# Designing a nanobody against a Flavobacterium Knr4/Smi1-like protein

The target is a Knr4/Smi1-like domain-containing protein from Flavobacterium, possibly a single domain of it.

Target sequence: MKFMNFIDFGKISLDIEGSSHEQIHLVETELGFKIPLALKEYLLVMGEKTNFYEYWDEHGTKELVKLKLWIYEWIDKYRSEGIGLSELKTILPFFNFQDTFFYVPIEEGNENPPVYAFDINDTPTIRKLNDSFTDFVLERYNKILKNPDRSDLHNPNLSV

Starting nanobody, numbered sequentially along the chain: QVQLQESGGGLVQAGGSLRLSCAASERTLNRYVIGWFRQGPGKEREFAAAIYWRTGRPYYADSVKGRFTISRDNDKNTVYLQMNSLKPDDTAVYYCAASRKFYRRPDGYIMEADYWGQGTQVTVSS

Structure prediction before any mutation:
């Protein structure tokens, strides 16, 4: 792995299962684009099952198409109401927690894209969380290492 | 496992008010949406209101918006439904539900309730 090889998932007591290349390919076919390599490597490690983000409602390989459909329903609503987002390019949400979607932009050649939060409100809010997907995963990994019982890490408040 | 206990139902005259309570047994509700559904005589169960536990953000069905207020008490693990300006059409069994899978849509919601309460009867006389 190019992007996920620095994380020693063996040092954290995770219940994880990776997705197959075939499962990811089926999702890419449905999406109509390739998943960025850093996110794909994450899915190969724990895209089928994980407690890495235990309080998060929707994540994993099987959820990506559904999450994209859902966030675009909101994007289309905001655009129809003239609230902006006309310059927002193709995105891929990979997590959802309540009113927040976490996504990466889809851009040719960007294998390790930044991570953003899209908050659903009367007016949408977009916040940059990390300069790369690897940094997003590493931030969570380091929080787990600091608190191995993880009870206080199950609060997914990602406000910066 | 979350256990949900509703209370506060009863008989009230039209134009009156009631407050329903839903006490939850779970110590940590941050992953949950707690909602109220209702089933009137001869009708299907329908969504009334929900609250995201972590943020306190409410969501209401159009039929109750402006008349009902949902709120929470973190210390008591309890959700309240304040029902004002009650109408005979509000007569129903009101069910509390807890869900990790509540997804707001522009024109509705998707909720796959993990847990249900036993229900509490609200009767609004004319």
């Amino acid at each position: 792995m190019k992007f996920m090889n620095f994380i020693d998932f063996g040092k954290i007591s995770l219940d994880i299962e990776g997705s197959s290349h075939e499962q990811i390919h089926l999702v890419e076919t449905e999406l109509g684009f390739k998943i960025p390599l850093a996110l794909k490597e994450y899915l190969l490690v724990m895209g089928e099952k994980t407690n890495f983000y235990e309080y998060w409602d929707e994540h994993g390989t099987k959820e990506l198409v559904k999450l994209k459909l859902w966030i675009y329903e909101w994007i289309d609503k905001y655009r129809s109401e003239g609230i902006g987002l006309s310059e927002l390019k193709t995105i891929l949400p990979f997590f959802n927690f309540q009113d927040t979607f976490f996504y990466v932009p889809i851009e040719e050649g960007n294998e390790n894209p930044p991570v953003y939060a899209f908050d659903i409100n009367d007016t949408p809010t977009i916040r940059k969380l990390n300069d790369s997907f690897t940094d997003f995963v590493l931030e969570r990994y380091n929080k787990i290492l600091k608190n191995p019982d993880r009870s206080d890490l199950h609060n997914p408040n990602l406000s910066v | 496992q979350v256990q949900l206990q509703e209370s506060g139902g009863g008989l009230v005259q039209a134009g009156g008010s009631l407050r329903l309570s839903c006490a939850a047994s779970e110590r940590t509700l941050n992953r949950y949406v707690i909602g109220w559904f209702r089933q009137g005589p001869g009708k299907e169960r329908e969504f009334a209101a929900a609250i995201y536990w972590r943020t306190g953000r409410p969501y209401y069905a159009d039929s109750v918006k402006g008349r009902f207020t949902i709120s929470r008490d973190n210390d008591k693990n309890t959700v309240y439904l304040q029902m004002n300006s009650l109408k005979p059409d509000d007569t129903a069994v009101y069910y509390c539900a807890a869900s990790r899978k509540f997804y707001r849509r522009p024109d509705g919601y998707i909720m796959e309730a993990d847990y249900w309460g036993q229900g509490t009867q609200v009767t609004v006389s004319s």

Every structure here is predicted, and each mutation's effect comes from comparing modelled interfaces, with nothing measured in the lab.

## CDR3 at the target's tryptophans

What does R104→K do in the binder's CDR3? The arginine forms a salt bridge with target D99, lies against W74 and hydrogen-bonds to it through the binder's backbone. Predicted affinity increases, so this becomes the best design so far. Lysine keeps the W74 contacts and adds a backbone hydrogen bond to W70 and packing on I120, though the salt bridge drops out of this model. The binder shifts, and CDR2 trades several hydrogen bonds for packing on target Q98 and D99. The slimmer side chain probably allows a better overall fit.

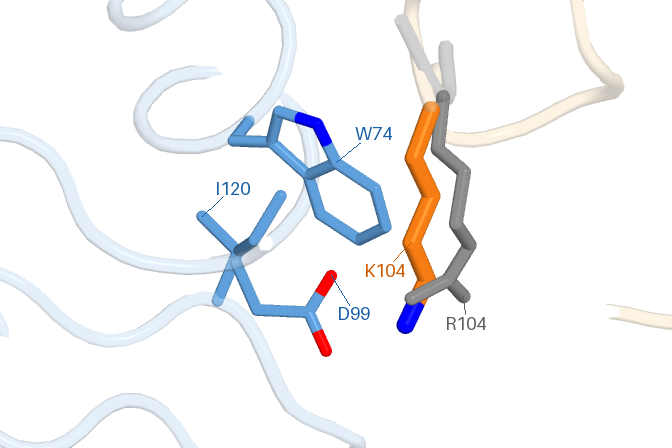
R104→K beside target W74, D99 and I120, with the old side chain gray, the new one orange and target residues blue. Only one of the repeated predictions is pictured each time, with dashes for its possible hydrogen bonds; the description keeps to bonds found in a majority of the models.

How does the binder respond to P106→F? Its proline nestles against target E73, W74 and K77. The mutation is computed to be strongly unfavorable, and no reliable pose emerges. Proline may hold the loop in shape while fitting closely against this helix.

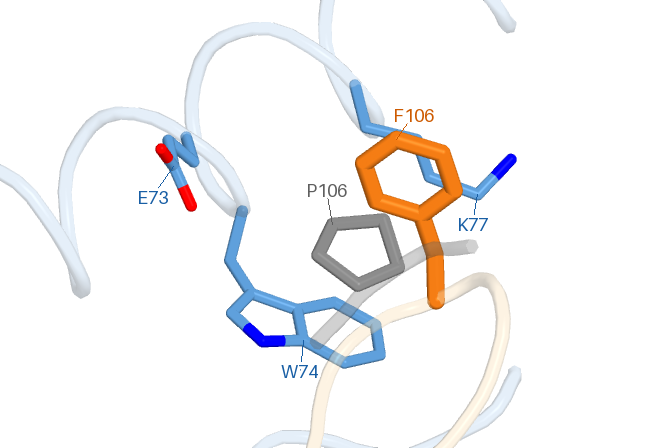
P106→F with target E73, W74 and K77.

## CDR2 around target Q98 and D99

What follows from Y52→H, where the binder's tyrosine rests on target Q98? The variant underperforms in silico. Histidine still touches Q98 and adds a hydrogen bond, but binder R54 loses target F97 and binder Y59 loses target D99. The smaller ring may support the surrounding loop less well.

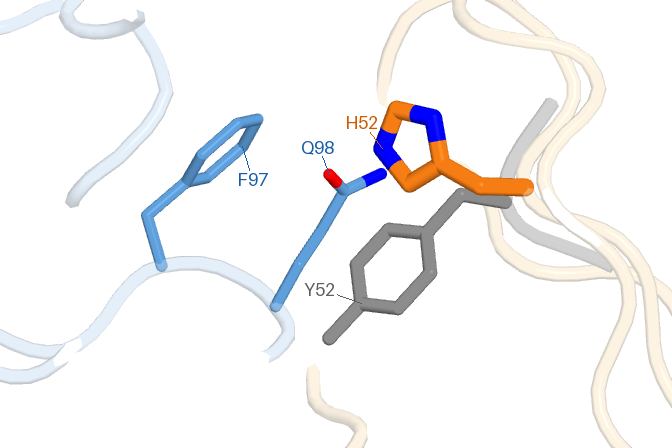
Y52→H near target F97 and Q98.

And Y52→N, replacing the same ring on target Q98? Predicted affinity decreases sharply. The complex cannot be modelled with confidence, which suggests that a small polar group cannot stand in for tyrosine.

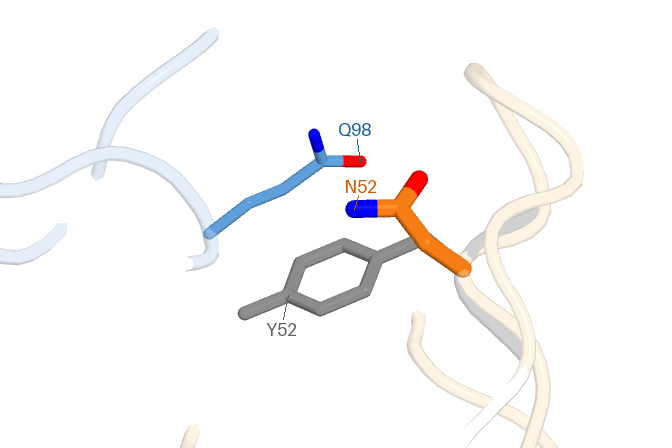
Y52→N near target Q98, laid onto the earlier design's pose.

What comes of Y59→F? This binder tyrosine packs against target D99 and hydrogen-bonds to it. The variant underperforms in silico by a wide margin. Phenylalanine makes no lasting target contact, and binder T55 lets go of target Q98. The missing hydroxyl likely anchored the ring to the aspartate.

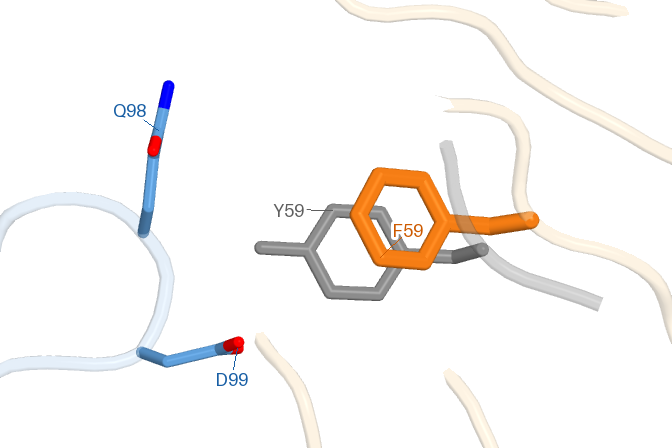
Y59→F with target Q98 and D99.

How does R57→K compare? The binder's arginine touches target Q98 and D99, forming a salt bridge with the latter. Predicted affinity is essentially unchanged, and arginine stays. Lysine reproduces these contacts, although binder R54 slips off target F97. Either positive group seems to suit the aspartate.

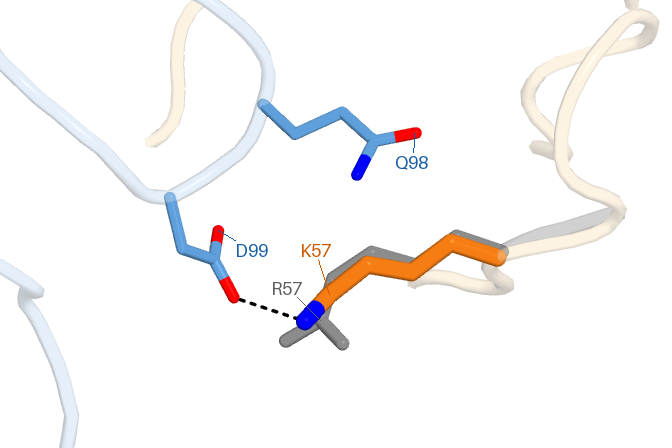
R57→K with target Q98 and D99.

What happens with Y52→F, which removes the hydroxyl from the binder ring lying on target Q98? It is computed to be highly unfavorable, with no dependable pose. The hydroxyl appears to matter along with the ring, although packing on Q98 does not explain why.

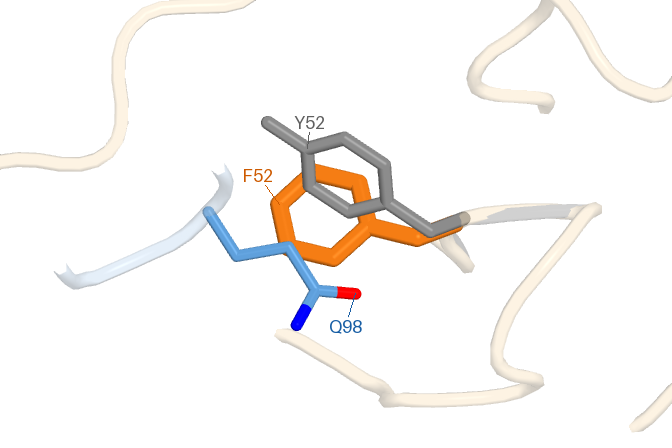
Y52→F near target Q98, laid onto the earlier design's pose.

## Both loops along the target face

What is the effect of R105→Y, where the binder's arginine forms a salt bridge with target E73? The variant outperforms the best design so far in silico and takes its place. Tyrosine packs against both W70 and E73. A ring of this size lying on the helix plausibly offers more than a charge pair that competes with water.

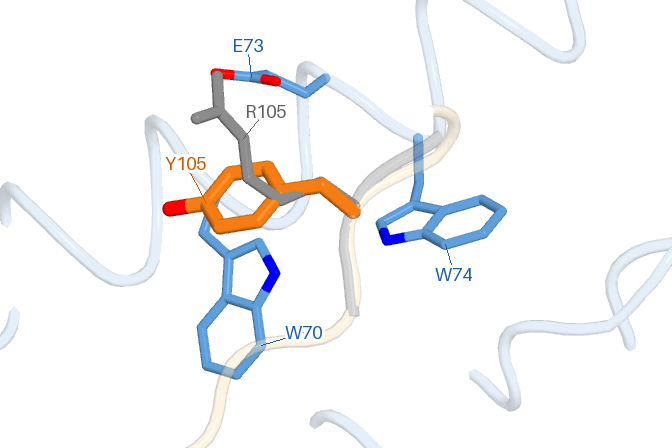
R105→Y with target W70, E73 and W74.

How do Y52→L, R54→M and P106→W fare together? In the current model, binder Y52 touches target Q98 and D57, hydrogen-bonding to D57. Binder R54 meets target Y55 and the backbone of H154, while binder P106 sits on target E73, W74 and K77. Predicted affinity decreases steeply. Leucine keeps only Q98, methionine touches Y55, F97 and N155, and tryptophan leaves E73 while reaching Y78 and I83. Binder Y59 also loses target D99. The new hydrophobic contacts apparently cannot compensate, but no single mutation can be blamed.

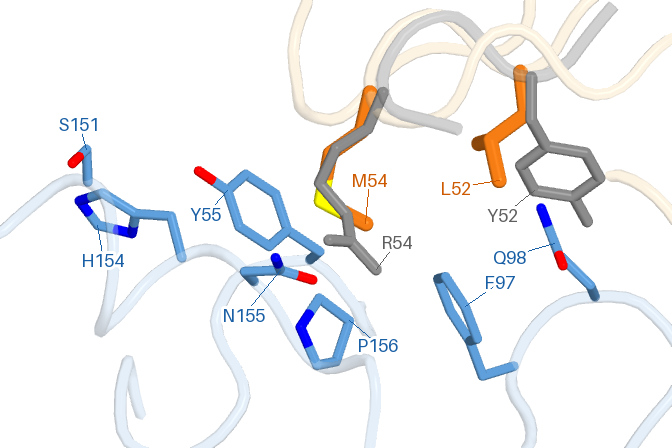
R54→M and Y52→L near target Y55, F97, Q98, H154 and N155.

What about R54→Q, Y59→H and Y103→V in one step? Binder R54 contacts target Y55 and H154, and binder Y59 holds target D99. Binder Y103 packs on target E58, K66 and W70, hydrogen-bonding to the first two. The set is computed to be very unfavorable. Glutamine touches F97, histidine keeps just the hydrogen bond to D99, and valine reaches only W70. Binder Y52 gains target D99, but binder T55 loses target F97 and Q98. Shorter side chains probably leave gaps, though their separate effects are unknown.

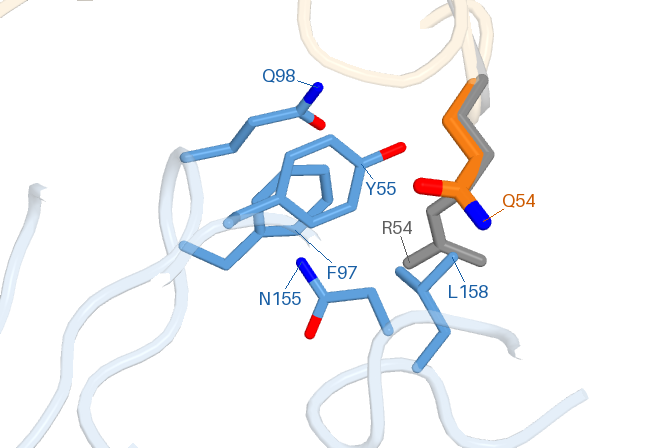
R54→Q near target Y55, F97 and Q98, with the old binder laid onto the new pose.

What do G56→A, R57→K and S99→A do jointly? Binder G56 and S99 have no consistent target contact, while binder R57 touches target Q98 and pairs with D99. Predicted affinity increases, and all three mutations are carried forward. Lysine keeps the same contacts, and neither alanine engages the target, so contacts do not explain the gain. The alanines might steady their loops, but neither is tested alone.

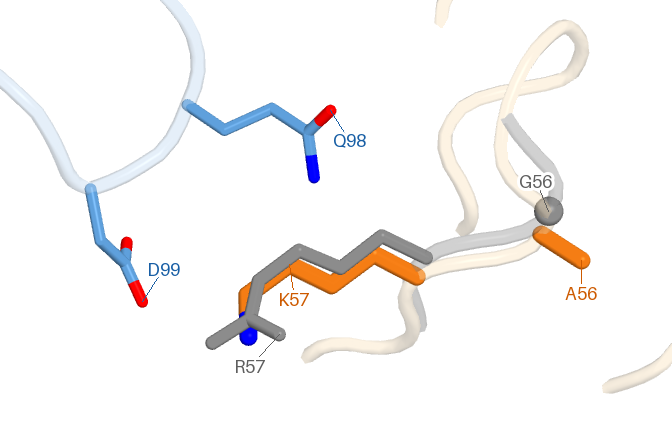
R57→K and G56→A with target Q98 and D99.

## Around CDR1, CDR2 and CDR3

How does R31→F play out in CDR1, where the binder's arginine only grazes target E54? It underperforms in silico, even though phenylalanine packs on E54 and Y55. A positive charge may suit this acidic neighborhood better than a hydrophobic ring.

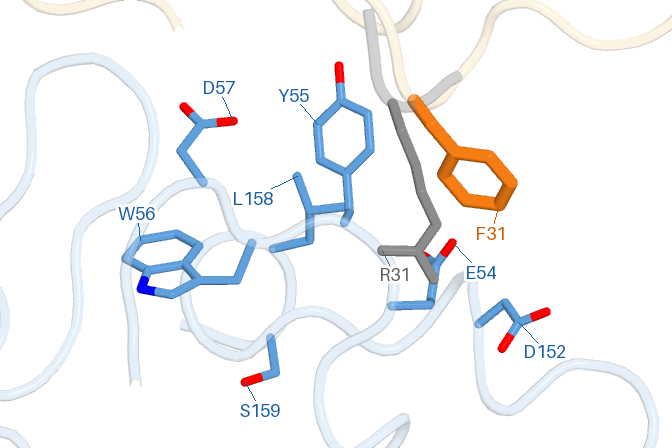
R31→F near target E54, Y55 and D57.

What results from Y52→R, K57→R and R100→K? Binder Y52 rests on target Q98, binder K57 contacts target Q98 and D99, and binder R100 has no regular partner. Predicted affinity decreases greatly. R52 keeps Q98 and gains a salt bridge to target D57, R57 holds only D99, and K100 stays unengaged. Binder E112 loses its salt bridge to target K66. Earlier steps make the loss of Y52 a plausible cause, but this one does not isolate it.

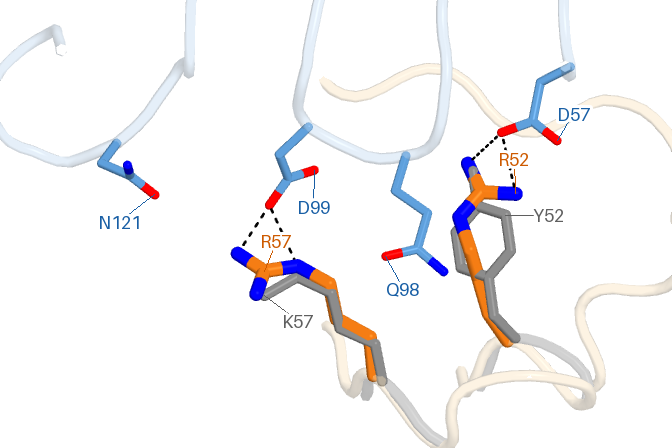
K57→R and Y52→R with target D57, Q98, D99 and N121.

What if K104→R restores the original residue? The binder's lysine now forms a salt bridge with target D99, packs on W74 and I120, and makes backbone hydrogen bonds to W70 and W74. The reversal is computed to be unfavorable. Arginine keeps most of this but exchanges packing on I120 for a hydrogen bond to that residue's backbone. As in the first step, lysine seems to fit better between W74 and I120.

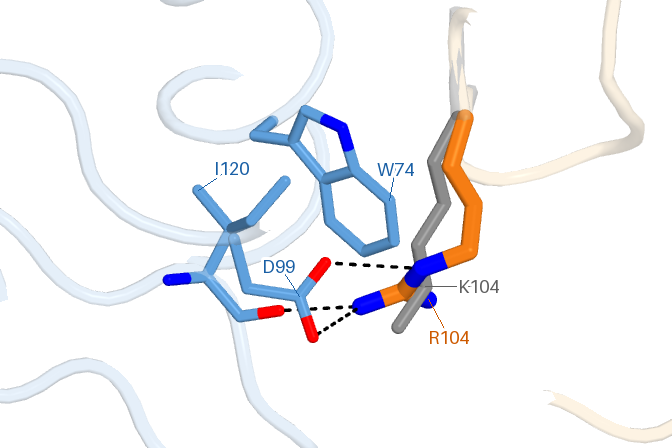
K104→R with target W74, D99 and I120.

Where does T28→I lead, at a binder position with no persistent target contact? The variant performs about equally in silico and is not kept. Isoleucine finds no partner either. Some polar links from CDR3 to target E58 and K66 disappear, with no evident cost.

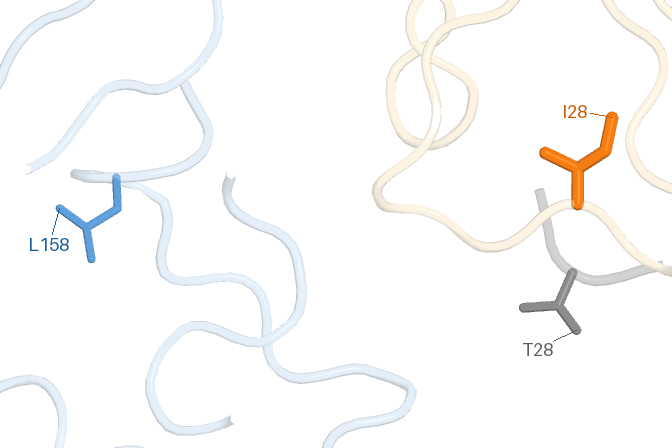
T28→I with target L158.

## CDR3 on the W70–K77 stretch of helix

How does Y105→W compare, given that the binder's tyrosine lies on target W70 and E73? Predicted affinity decreases. Tryptophan touches the same two residues, so the contacts offer no explanation; its larger ring may simply fit less comfortably.

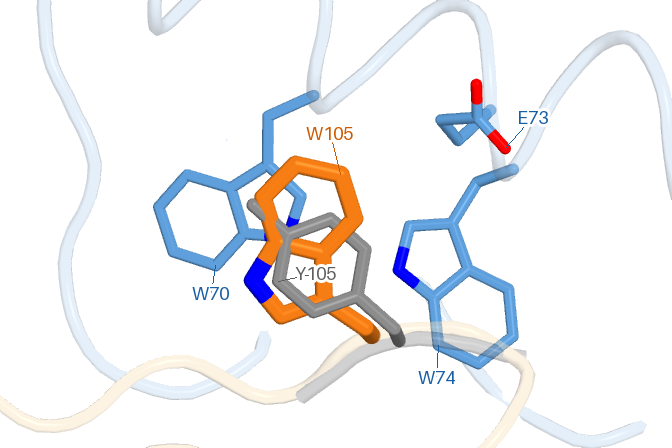
Y105→W with target W70, E73 and W74.

What does P106→L do to the binder proline set against target E73, W74 and K77? The variant falls far behind, underperforming heavily in silico. Leucine reaches all three, but the pose moves and binder T55 and K57 lose target Q98. Proline's compact, rigid ring probably helps position the whole binder.

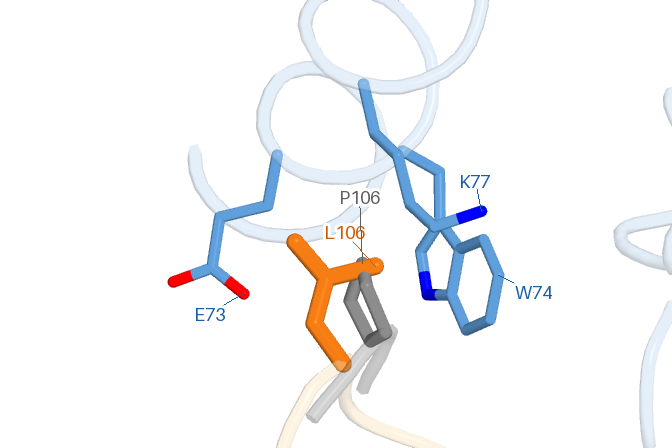
P106→L with target E73, W74 and K77.

What happens when Y59→E, R100→V and K104→E are combined? Binder Y59 and K104 both hold target D99, K104 also contacts target W70, W74 and I120, and binder R100 has no stable partner. The combination is computed to be strongly unfavorable and yields no trustworthy pose. Two glutamates beside D99 would likely be repelled, although the three effects cannot be separated.

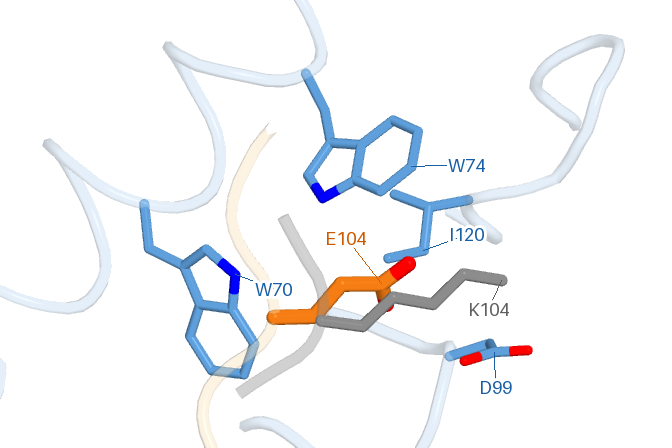
K104→E near target W70, W74, D99 and I120, laid onto the earlier design's pose.

## What the target wants

The best design overall carries G56→A, R57→K, S99→A, R104→K and R105→Y. It far outperforms the starting nanobody in silico, and its interface is modelled with confidence.

Final sequence: QVQLQESGGGLVQAGGSLRLSCAASERTLNRYVIGWFRQGPGKEREFAAAIYWRTAKPYYADSVKGRFTISRDNDKNTVYLQMNSLKPDDTAVYYCAAARKFYKYPDGYIMEADYWGQGTQVTVSS

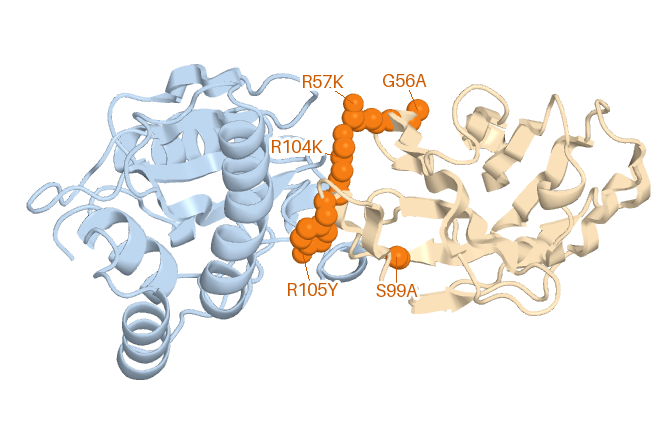
The final complex, with the target pale blue, the binder pale orange and side chains that differ from the start as orange spheres.

The predictions favor a binder that holds two neighboring patches. At the target's Q98–D99 loop, they favor hydrogen-bond donors and positive charge: tyrosine at binder position 59, lysine or arginine at 57, and lysine at 104, which also packs on target W74 and I120. Binder Y52 and T55 cover target Q98, and every tested replacement of Y52 lowers predicted affinity.

Along the target's helical surface, they favor close packing, with tyrosine at binder position 105 against W70 and E73, and proline at 106 against E73, W74 and K77. Binder Y103, K101 and E112 supply polar links to target E58 and K66, though none is tested alone.

The models argue against removing the hydroxyl from binder Y52 or Y59, enlarging 105 to tryptophan, replacing P106, putting phenylalanine at 31 and, less certainly, placing acids near target D99. Extra contacts at one position often fail to help when the rest of the interface loosens.